User: The target is a response regulator receiver domain protein from Prevotellaceae.

Target sequence: MKRNGGKLLFYTNTVDFRLVQIRDICVFLYDHEARVWTVIAAGCDRPLRLKRNVTKETLLKIDDSFVQVSQKHIININYLLEVRDNVCRFYPPFDKIDNVTVGRFFRRKLISRYNSL

Starting nanobody, numbered sequentially along the chain: QVQLQESGGGLEQAGDSLRLSCAASGLTGDTLYDGWFRQAPGKEREFVAYINADGDSTYYTNSVKGRFTISRDNAKNTVYLQMNSLKPEDTAVYYCARLEVKRRGGLYQPTLYWGQGTQVTVSS

A model of the two together, with the target as the first chain:
């Protein structure tokens, strides 16, 4: 039996928070201007900001389906449909995401998660 | 192989309600989510509703929020779409879909399965 993946708590301000199922998360995006990671997940109308002290290392340890594909992108490979012109394309409902790219350094590690034919 | 079969489509008047069902069989991996999509004549298939495998997270396209409700009965391996306050714009073939993930030796194999579709027609 597979683990449920649990929930993550995201603060929406200093006191309010939202719980998000790990399996509903599609991608983490690093915002260089704000110097924080953000997350896109099902059921969230807008990307959610994480606290400044959250690191990519912390995010990568949450679940084995989370894979770094560039300096600023960590994806959930369960949603990955294809990589075309270095851009990740995702299964619905995330199919409108078009700004997630695969860096050259990260490409082999991503490919190793699949059987090549 | 997962097989999905929709039912419950039909002809309705604007303002009426309709409930679609999607029965699934042939489990081959772990379900990530189930969803409903629709395709109107001459248009691309569009996302309507999402429910995760546990049923505790749902998500809807904006045009159906507040009117449509997705749900699941895991004992029957069935997903439902309750469609209230129907509008002529809801006229489409409705498809259910299931994203399953199979893991073999640490390798990931996602597959998106589709049903055959059921027609919903809403007259003004």
């Amino acid at each position: 039996m597979k683990r449920n993946g649990g929930k993550l708590l995201f603060y929406t301000n200093t006191v309010d928070f939202r719980l998000v199922q790990i399996r509903d998360i599609c991608v983490f995006l690093y915002d260089h201007e704000a110097r924080v990671w953000t997350v896109i997940a099902a059921g969230c109308d807008r990307p959610l900001r994480l606290k400044r002290n959250v690191t990519k290392e912390t995010l990568l340890k949450i679940d084995d389906s989370f894979v770094q594909v560039s300096q600023k992108h960590i994806i959930n490979i369960n949603y990955l449909l294809e990589v075309r012109d270095n851009v990740c394309r995702f299964y619905p409902p995330f199919d409108k995401i078009d700004n997630v790219t695969v860096g050259r350094f990260f490409r082999r590690k991503l490919i190793s998660r699949y059987n090549s034919l | 192989q997962v097989q999905l079969q929709e039912s419950g489509g039909g002809l309705e008047q604007a303002g009426d309600s309709l409930r679609l069902s999607c029965a699934a069989s042939g489990l081959t991996g772990d379900t990530l989510y189930d969803g409903w999509f629709r395709q109107a004549p001459g248009k691309e298939r569009e996302f309507v509703a999402y429910i995760n495998a546990d049923g505790d997270s749902t998500y809807y396209t904006n045009s159906v929020k507040g009117r449509f409700t997705i749900s699941r009965d895991n004992a029957k391996n069935t997903v439902y779409l309750q469609m209230n306050s129907l509008k002529p714009e809801d006229t489409a073939v409705y498809y259910c879909a299931r994203l399953e993930v199979k893991r073999r030796g640490g390798l990931y194999q996602p597959t998106l399965y589709w049903g055959q579709g059921t027609q919903v027609t809403v007259s003004s």

Model: All structures and binding changes here come from computational prediction, not from lab measurement.

User: What does the first round, Tyr59→Trp in the binder's CDR2, do?

Model: Predicted affinity increases. Tyr59 rests only on the target's Gly43, whereas Trp59 also covers Ala42, Pro93 and Phe94 and hydrogen-bonds to Asp45. The larger indole ring probably helps by spanning two target loops while offering a hydrogen-bond donor. This becomes the running best.

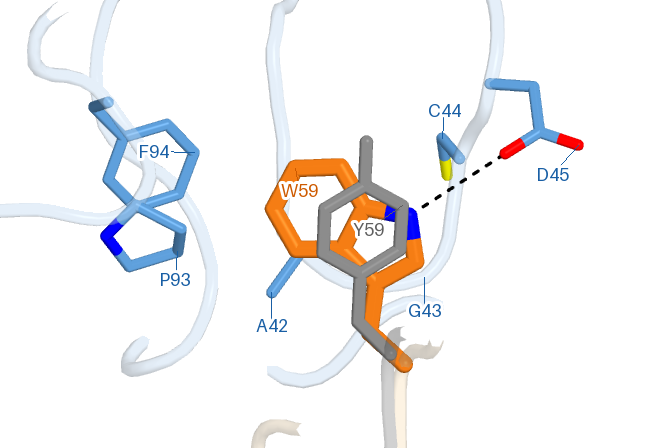
Tyr59→Trp beside target Ala42, Gly43, Asp45, Pro93 and Phe94, with the old side chain gray, the new one orange and target residues blue. The close-ups each come from a single predicted structure, whose polar contacts are dashed; some don't hold up in repeat predictions, and the text doesn't count them.

User: Next is Trp59→Gly + Leu112→Tyr, in CDR2 and CDR3.

Model: Predicted affinity decreases sharply, and the complex cannot be modelled reliably. Glycine removes the ring that bridges the two loops, while tyrosine adds bulk where Leu112 lies against the target's Tyr91 and Pro92. Either could be responsible, and neither is kept.

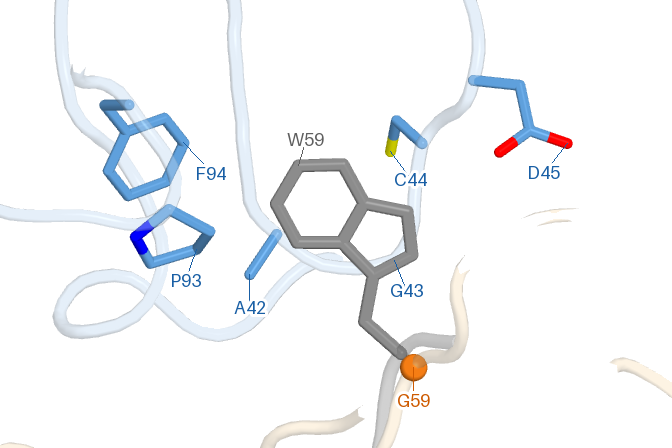
Trp59→Gly, overlaid on the earlier design's pose, near target Ala42, Gly43, Asp45, Pro93 and Phe94.

User: What about Glu100→Asp in CDR3?

Model: Predicted affinity is essentially unchanged. Neither residue makes lasting contact with the target, and the swap only shortens the side chain while preserving its charge. Glu100 stays.

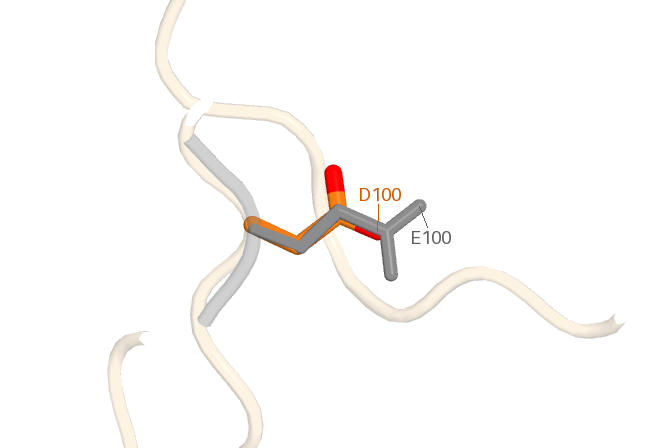
Glu100→Asp, with no target residue close enough to draw.

User: And Leu32→Phe + Tyr108→Gly, in CDR1 and CDR3?

Model: There is a large decrease in predicted affinity, with no trustworthy binding pose. In the running best, Leu32 sits against the target's Arg23, Asn78 and Tyr79. Tyr108 hydrogen-bonds to target Asp64, contacts Ser65, Ile77, Asn78 and Arg113, and pairs backbones with Arg113. Crowding by phenylalanine or loss of the tyrosine could each matter. Both swaps are dropped.

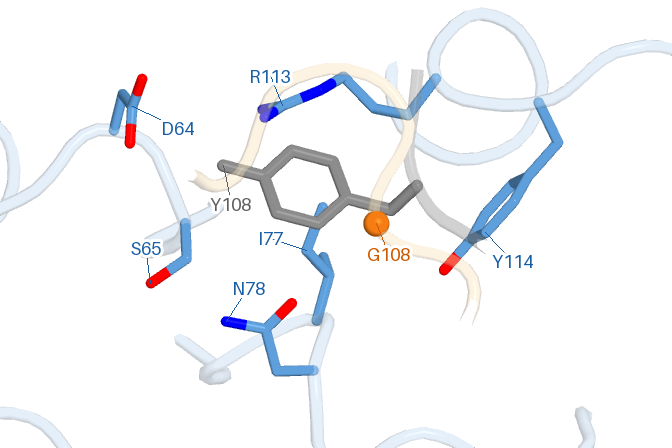
Tyr108→Gly near target Asp64, Ser65, Ile77, Asn78 and Arg113.

User: How does Tyr108→Gly + Pro110→Ser fare, both in CDR3?

Model: This pair increases predicted affinity. Gly108 gives up the tyrosine's contacts and only grazes the target's Tyr114. Ser110 keeps proline's packing on target Tyr91, and adds a hydrogen bond to the backbone of Asn78 and a backbone hydrogen bond with Tyr91. Those bonds plausibly outweigh the loss, though the swaps are not separated. Since glycine is tolerated here, Phe32 looks more suspect in the previous round, unless Ser110 is compensating. Both swaps join the running best.

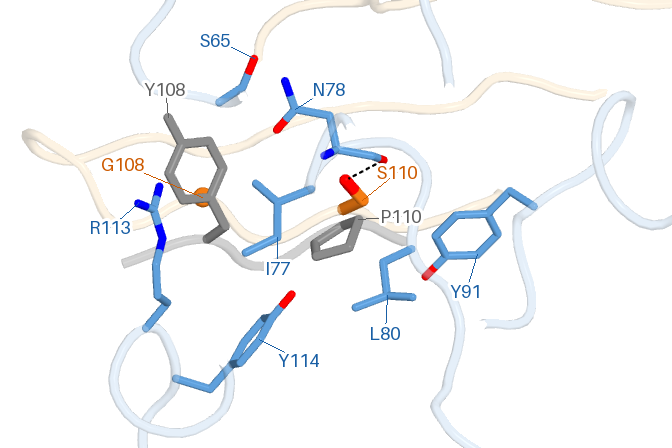
Tyr108→Gly + Pro110→Ser beside target Ile77, Asn78, Tyr91, Arg113 and Tyr114.

User: What happens with Tyr50→Met + Asp56→Leu in CDR2?

Model: Predicted affinity decreases. Met50 still lies on the target's Ala42 and Pro93, but lacks tyrosine's hydrogen bonds to Asp24 and Tyr79 and its packing on Asp24. Leu56 merely brushes target Gln21, to which Asp56 hydrogen-bonds. The binder's Trp59 also loses hold of Asp45 and Phe94. This patch seems to need polar partners, although the cost cannot be split between the swaps. The running best stands.

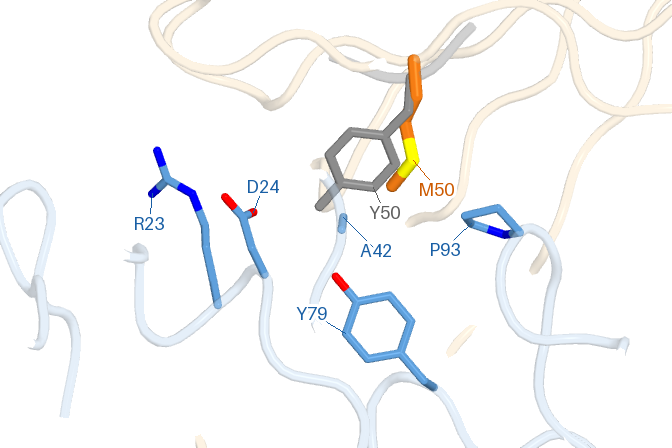
Tyr50→Met among target Asp24, Ala42, Tyr79 and Pro93.

User: Now Ala53→Gly + Leu99→Ser, in CDR2 and CDR3.

Model: Predicted affinity decreases steeply. Position 53 hardly reaches the target's Arg23 either way. Leu99 packs against target Tyr79 and Tyr91, while the small, polar serine makes no stable contact. Losing that hydrophobic packing is the likelier cause, though glycine could also loosen CDR2. The pair is discarded.

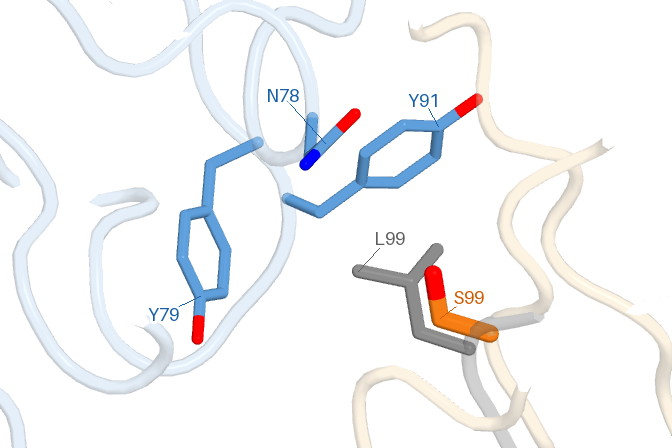
Leu99→Ser near target Asn78, Tyr79 and Tyr91.

User: What comes of Leu99→Met + Ser110→Thr in CDR3?

Model: The result is a decrease in predicted affinity. Met99 touches the same two target tyrosines as leucine. Thr110 keeps the bond to the target's Asn78 backbone and packs on Asn78 and Tyr91, but loses the backbone hydrogen bond with Tyr91. Elsewhere, the binder's Asn52 and Asp54 gain hydrogen bonds to Asp24 and Gln21, and its Asp56 forms a salt bridge with Lys7. These do not make up the difference, which may reflect threonine's branching or methionine's flexibility. Leu99 and Ser110 remain.

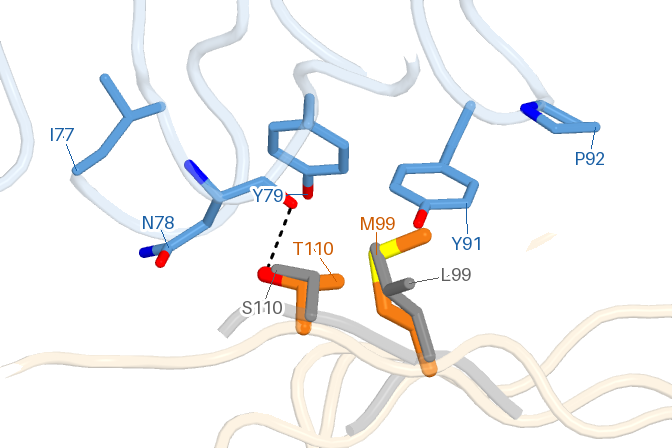
Leu99→Met + Ser110→Thr beside target Asn78, Tyr79 and Tyr91.

User: What does Gly108→Val do in CDR3?

Model: It increases predicted affinity. Where glycine only skims the target's Tyr114, valine packs against Ile77 and restores the backbone hydrogen bonding with Arg113. A compact, branched side chain probably suits the hydrophobic Ile77 and steadies the loop in an extended shape. Val108 is carried forward in the new running best.

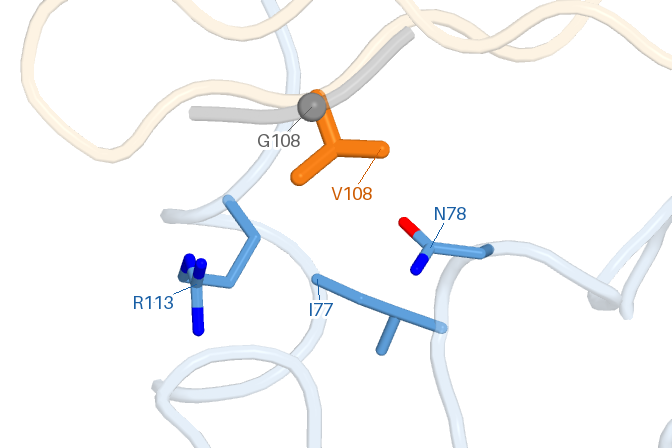
Gly108→Val beside target Ile77, Asn78 and Arg113.

User: And Lys102→Pro + Ser110→Pro, also in CDR3?

Model: Here predicted affinity decreases. Position 102 has no persistent target contact before or after. Pro110 retains the packing and backbone hydrogen bond with the target's Tyr91, but has no hydroxyl for the backbone of Asn78. That supports a role for serine's hydroxyl, though Pro102 might also distort the loop. Neither swap is adopted.

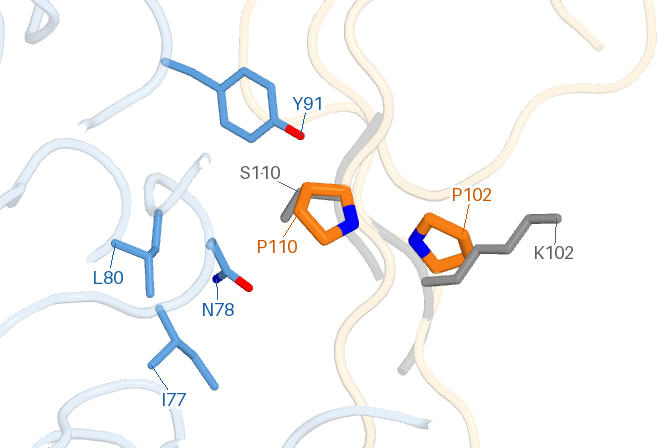
Lys102→Pro + Ser110→Pro, with target Ile77, Asn78, Leu80 and Tyr91.

User: How does Glu100→Asp do on the current running best?

Model: Again, predicted affinity holds about level. Even with the changes at 108 and 110 in the same loop, neither acid engages the target steadily. Glu100 is retained.

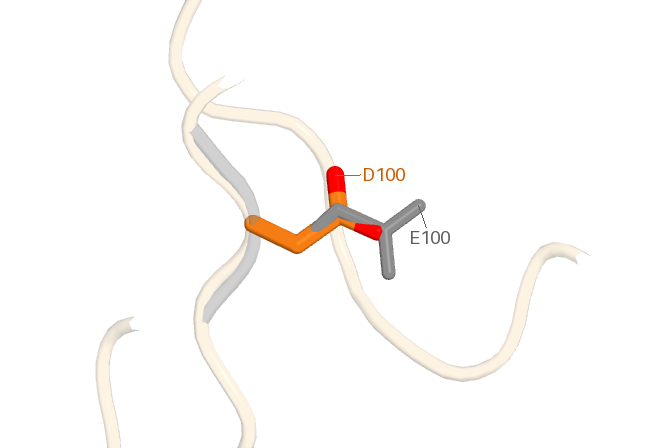
Glu100→Asp, with no target residue near enough to show.

User: What about Tyr50→Glu in CDR2?

Model: A large decrease in predicted affinity follows. Glu50 touches only the target's Pro93, losing the hydrogen bonds to Asp24 and Tyr79 and the packing on Asp24 and Ala42. It also puts a negative charge near Asp24, which probably repels it. Methionine misses the same hydrogen bonds, suggesting that this site needs both tyrosine's ring and its hydroxyl. Tyr50 stays.

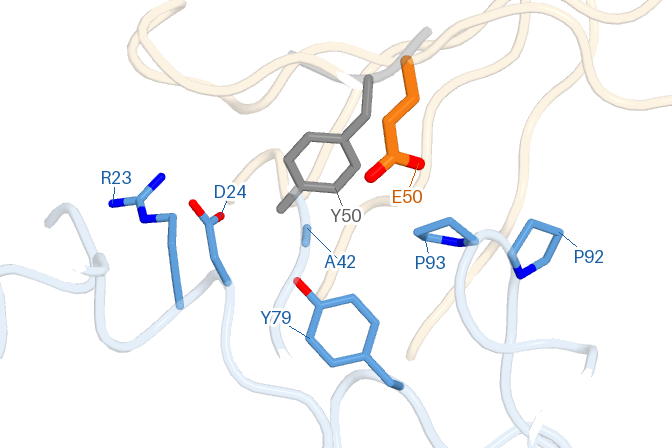
Tyr50→Glu among target Asp24, Ala42, Tyr79 and Pro93.

User: Next comes Ser110→Asn in CDR3.

Model: Predicted affinity decreases. Asn110 keeps serine's interactions with the target's Asn78 and Tyr91, and even adds packing on Asn78 and a hydrogen bond to the backbone of Ile77, so the contacts alone don't explain the result. The larger amide may fit with some strain or cost more to strip of water. The running best keeps Ser110.

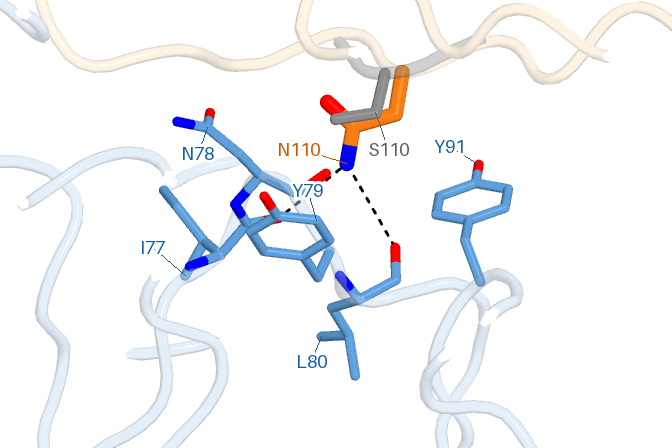
Ser110→Asn beside target Ile77, Asn78 and Tyr91.

User: How does Asn52→Lys in CDR2 turn out?

Model: Predicted affinity decreases greatly. Asn52 only lightly touches the target's Gln21, Arg23 and Asp24. Lysine packs on Gln21 and Asp24, hydrogen-bonds to the first and forms a salt bridge with the second. However, the binder's Tyr50 loses its packing on Asp24 and its bond to Tyr79, and Trp59 loses its bond to Asp45. The long side chain seems to gain its contacts by disturbing more valuable ones. Asn52 remains.

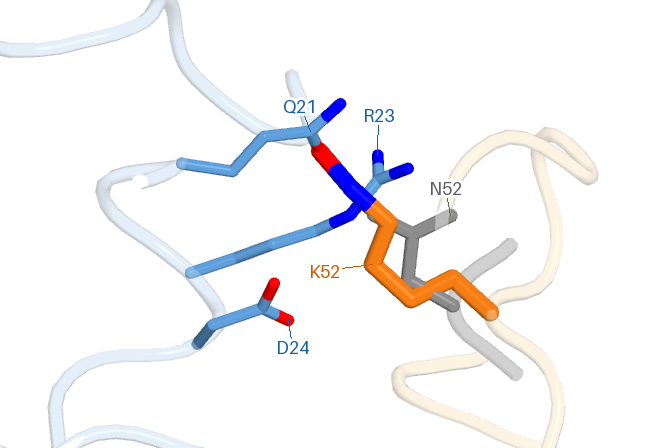
Asn52→Lys beside target Gln21, Arg23 and Asp24.

User: What does Asp30→Glu do in CDR1?

Model: It leaves predicted affinity about the same. Neither acid holds a contact with the target. The binder's nearby Leu32 picks up packing on target Arg23, without evident benefit. The swap is not kept.

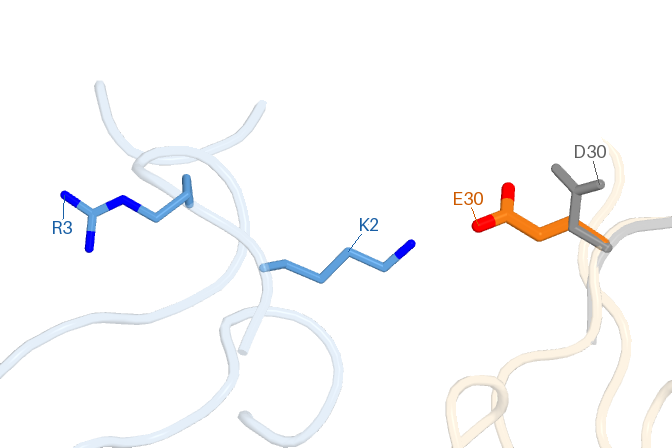
Asp30→Glu near target Lys2 and Arg3.

User: And Asp30→Ser?

Model: There is no real change in predicted affinity. Serine makes no steady contact either, and removing the negative charge appears to cost nothing. The running best is unchanged.

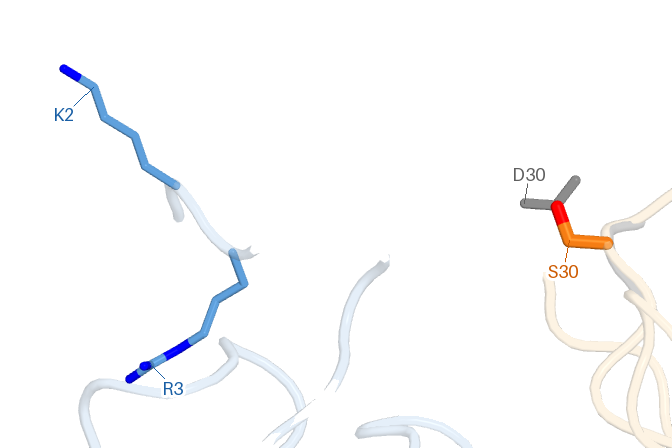
Asp30→Ser, with target Lys2 and Arg3 nearby.

User: What happens with Val108→Met in CDR3?

Model: The swap decreases predicted affinity. Methionine packs on the target's Ile77 and pairs backbones with Arg113 just as valine does, so the contacts reveal no cause. Perhaps the longer, more flexible side chain steadies the loop less well. Val108 stays.

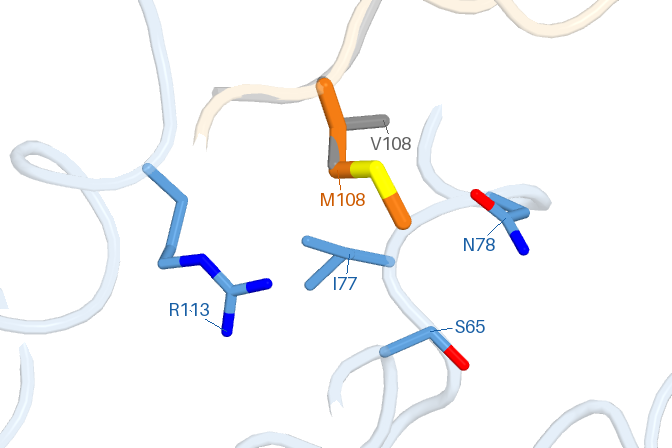
Val108→Met beside target Ser65, Ile77, Asn78 and Arg113.

User: What about Asp30→Asn in CDR1?

Model: Predicted affinity barely moves. The neutral amide forms no lasting target contact, and the binder's Leu32 again gains packing on target Arg23 to no clear effect. Asp30 is retained.

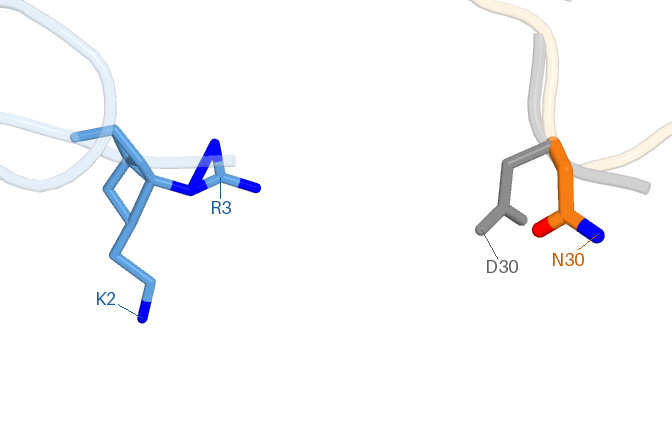
Asp30→Asn near target Lys2 and Arg3.

User: Which design is best overall, and what does this target want from a binder?

Model: The best differs from the start by Tyr59→Trp + Tyr108→Val + Pro110→Ser. Its predicted affinity is far higher, and its interface is modelled with confidence.

Final sequence: QVQLQESGGGLEQAGDSLRLSCAASGLTGDTLYDGWFRQAPGKEREFVAYINADGDSTWYTNSVKGRFTISRDNAKNTVYLQMNSLKPEDTAVYYCARLEVKRRGGLVQSTLYWGQGTQVTVSS

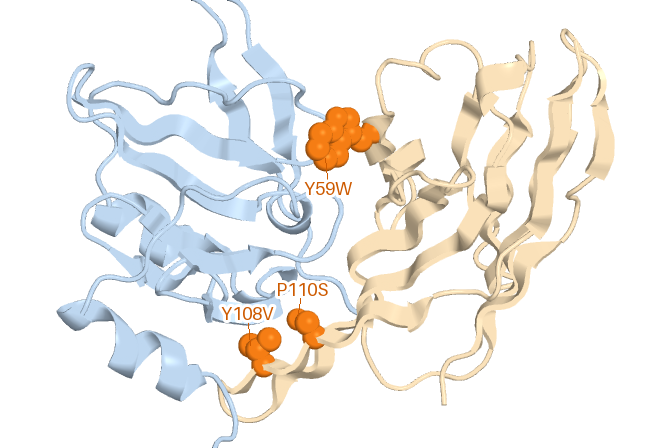
The whole final complex, with the target pale blue, the binder pale orange and side chains that differ from the start as orange spheres.

The predictions favor aromatic and hydrophobic cover over the target's Tyr79, Tyr91, Pro92 and Pro93. The binder's Leu32, Tyr33, Phe37, Phe47, Leu99 and Leu112 supply much of it, although none of these is tested alone.

In CDR2, they favor tyrosine at 50, whose hydroxyl reaches target Asp24 and Tyr79, and tryptophan at 59, which spans the loops carrying Ala42 and Pro93 and bonds to Asp45. Polar contacts surround these rings: binder Asp54 with target Arg23, Asp56 with Gln21, Ser57 with Asp24, and Lys65 with Asp45.

In CDR3, they favor compact side chains that support hydrogen bonding to the target's backbone. Valine at 108 meets target Ile77 while its main chain pairs with Arg113, and serine at 110 bonds to Asn78 and Tyr91. Binder positions 30 and 100 are indifferent to the swaps tried.

The predictions argue against an acid at 50, lysine at 52, methionine at 108 and asparagine at 110, and, less directly, against shrinking the side chains at 59 or 99. Extra contacts are no guarantee of higher predicted affinity, especially when they come at the expense of Tyr50 and Trp59.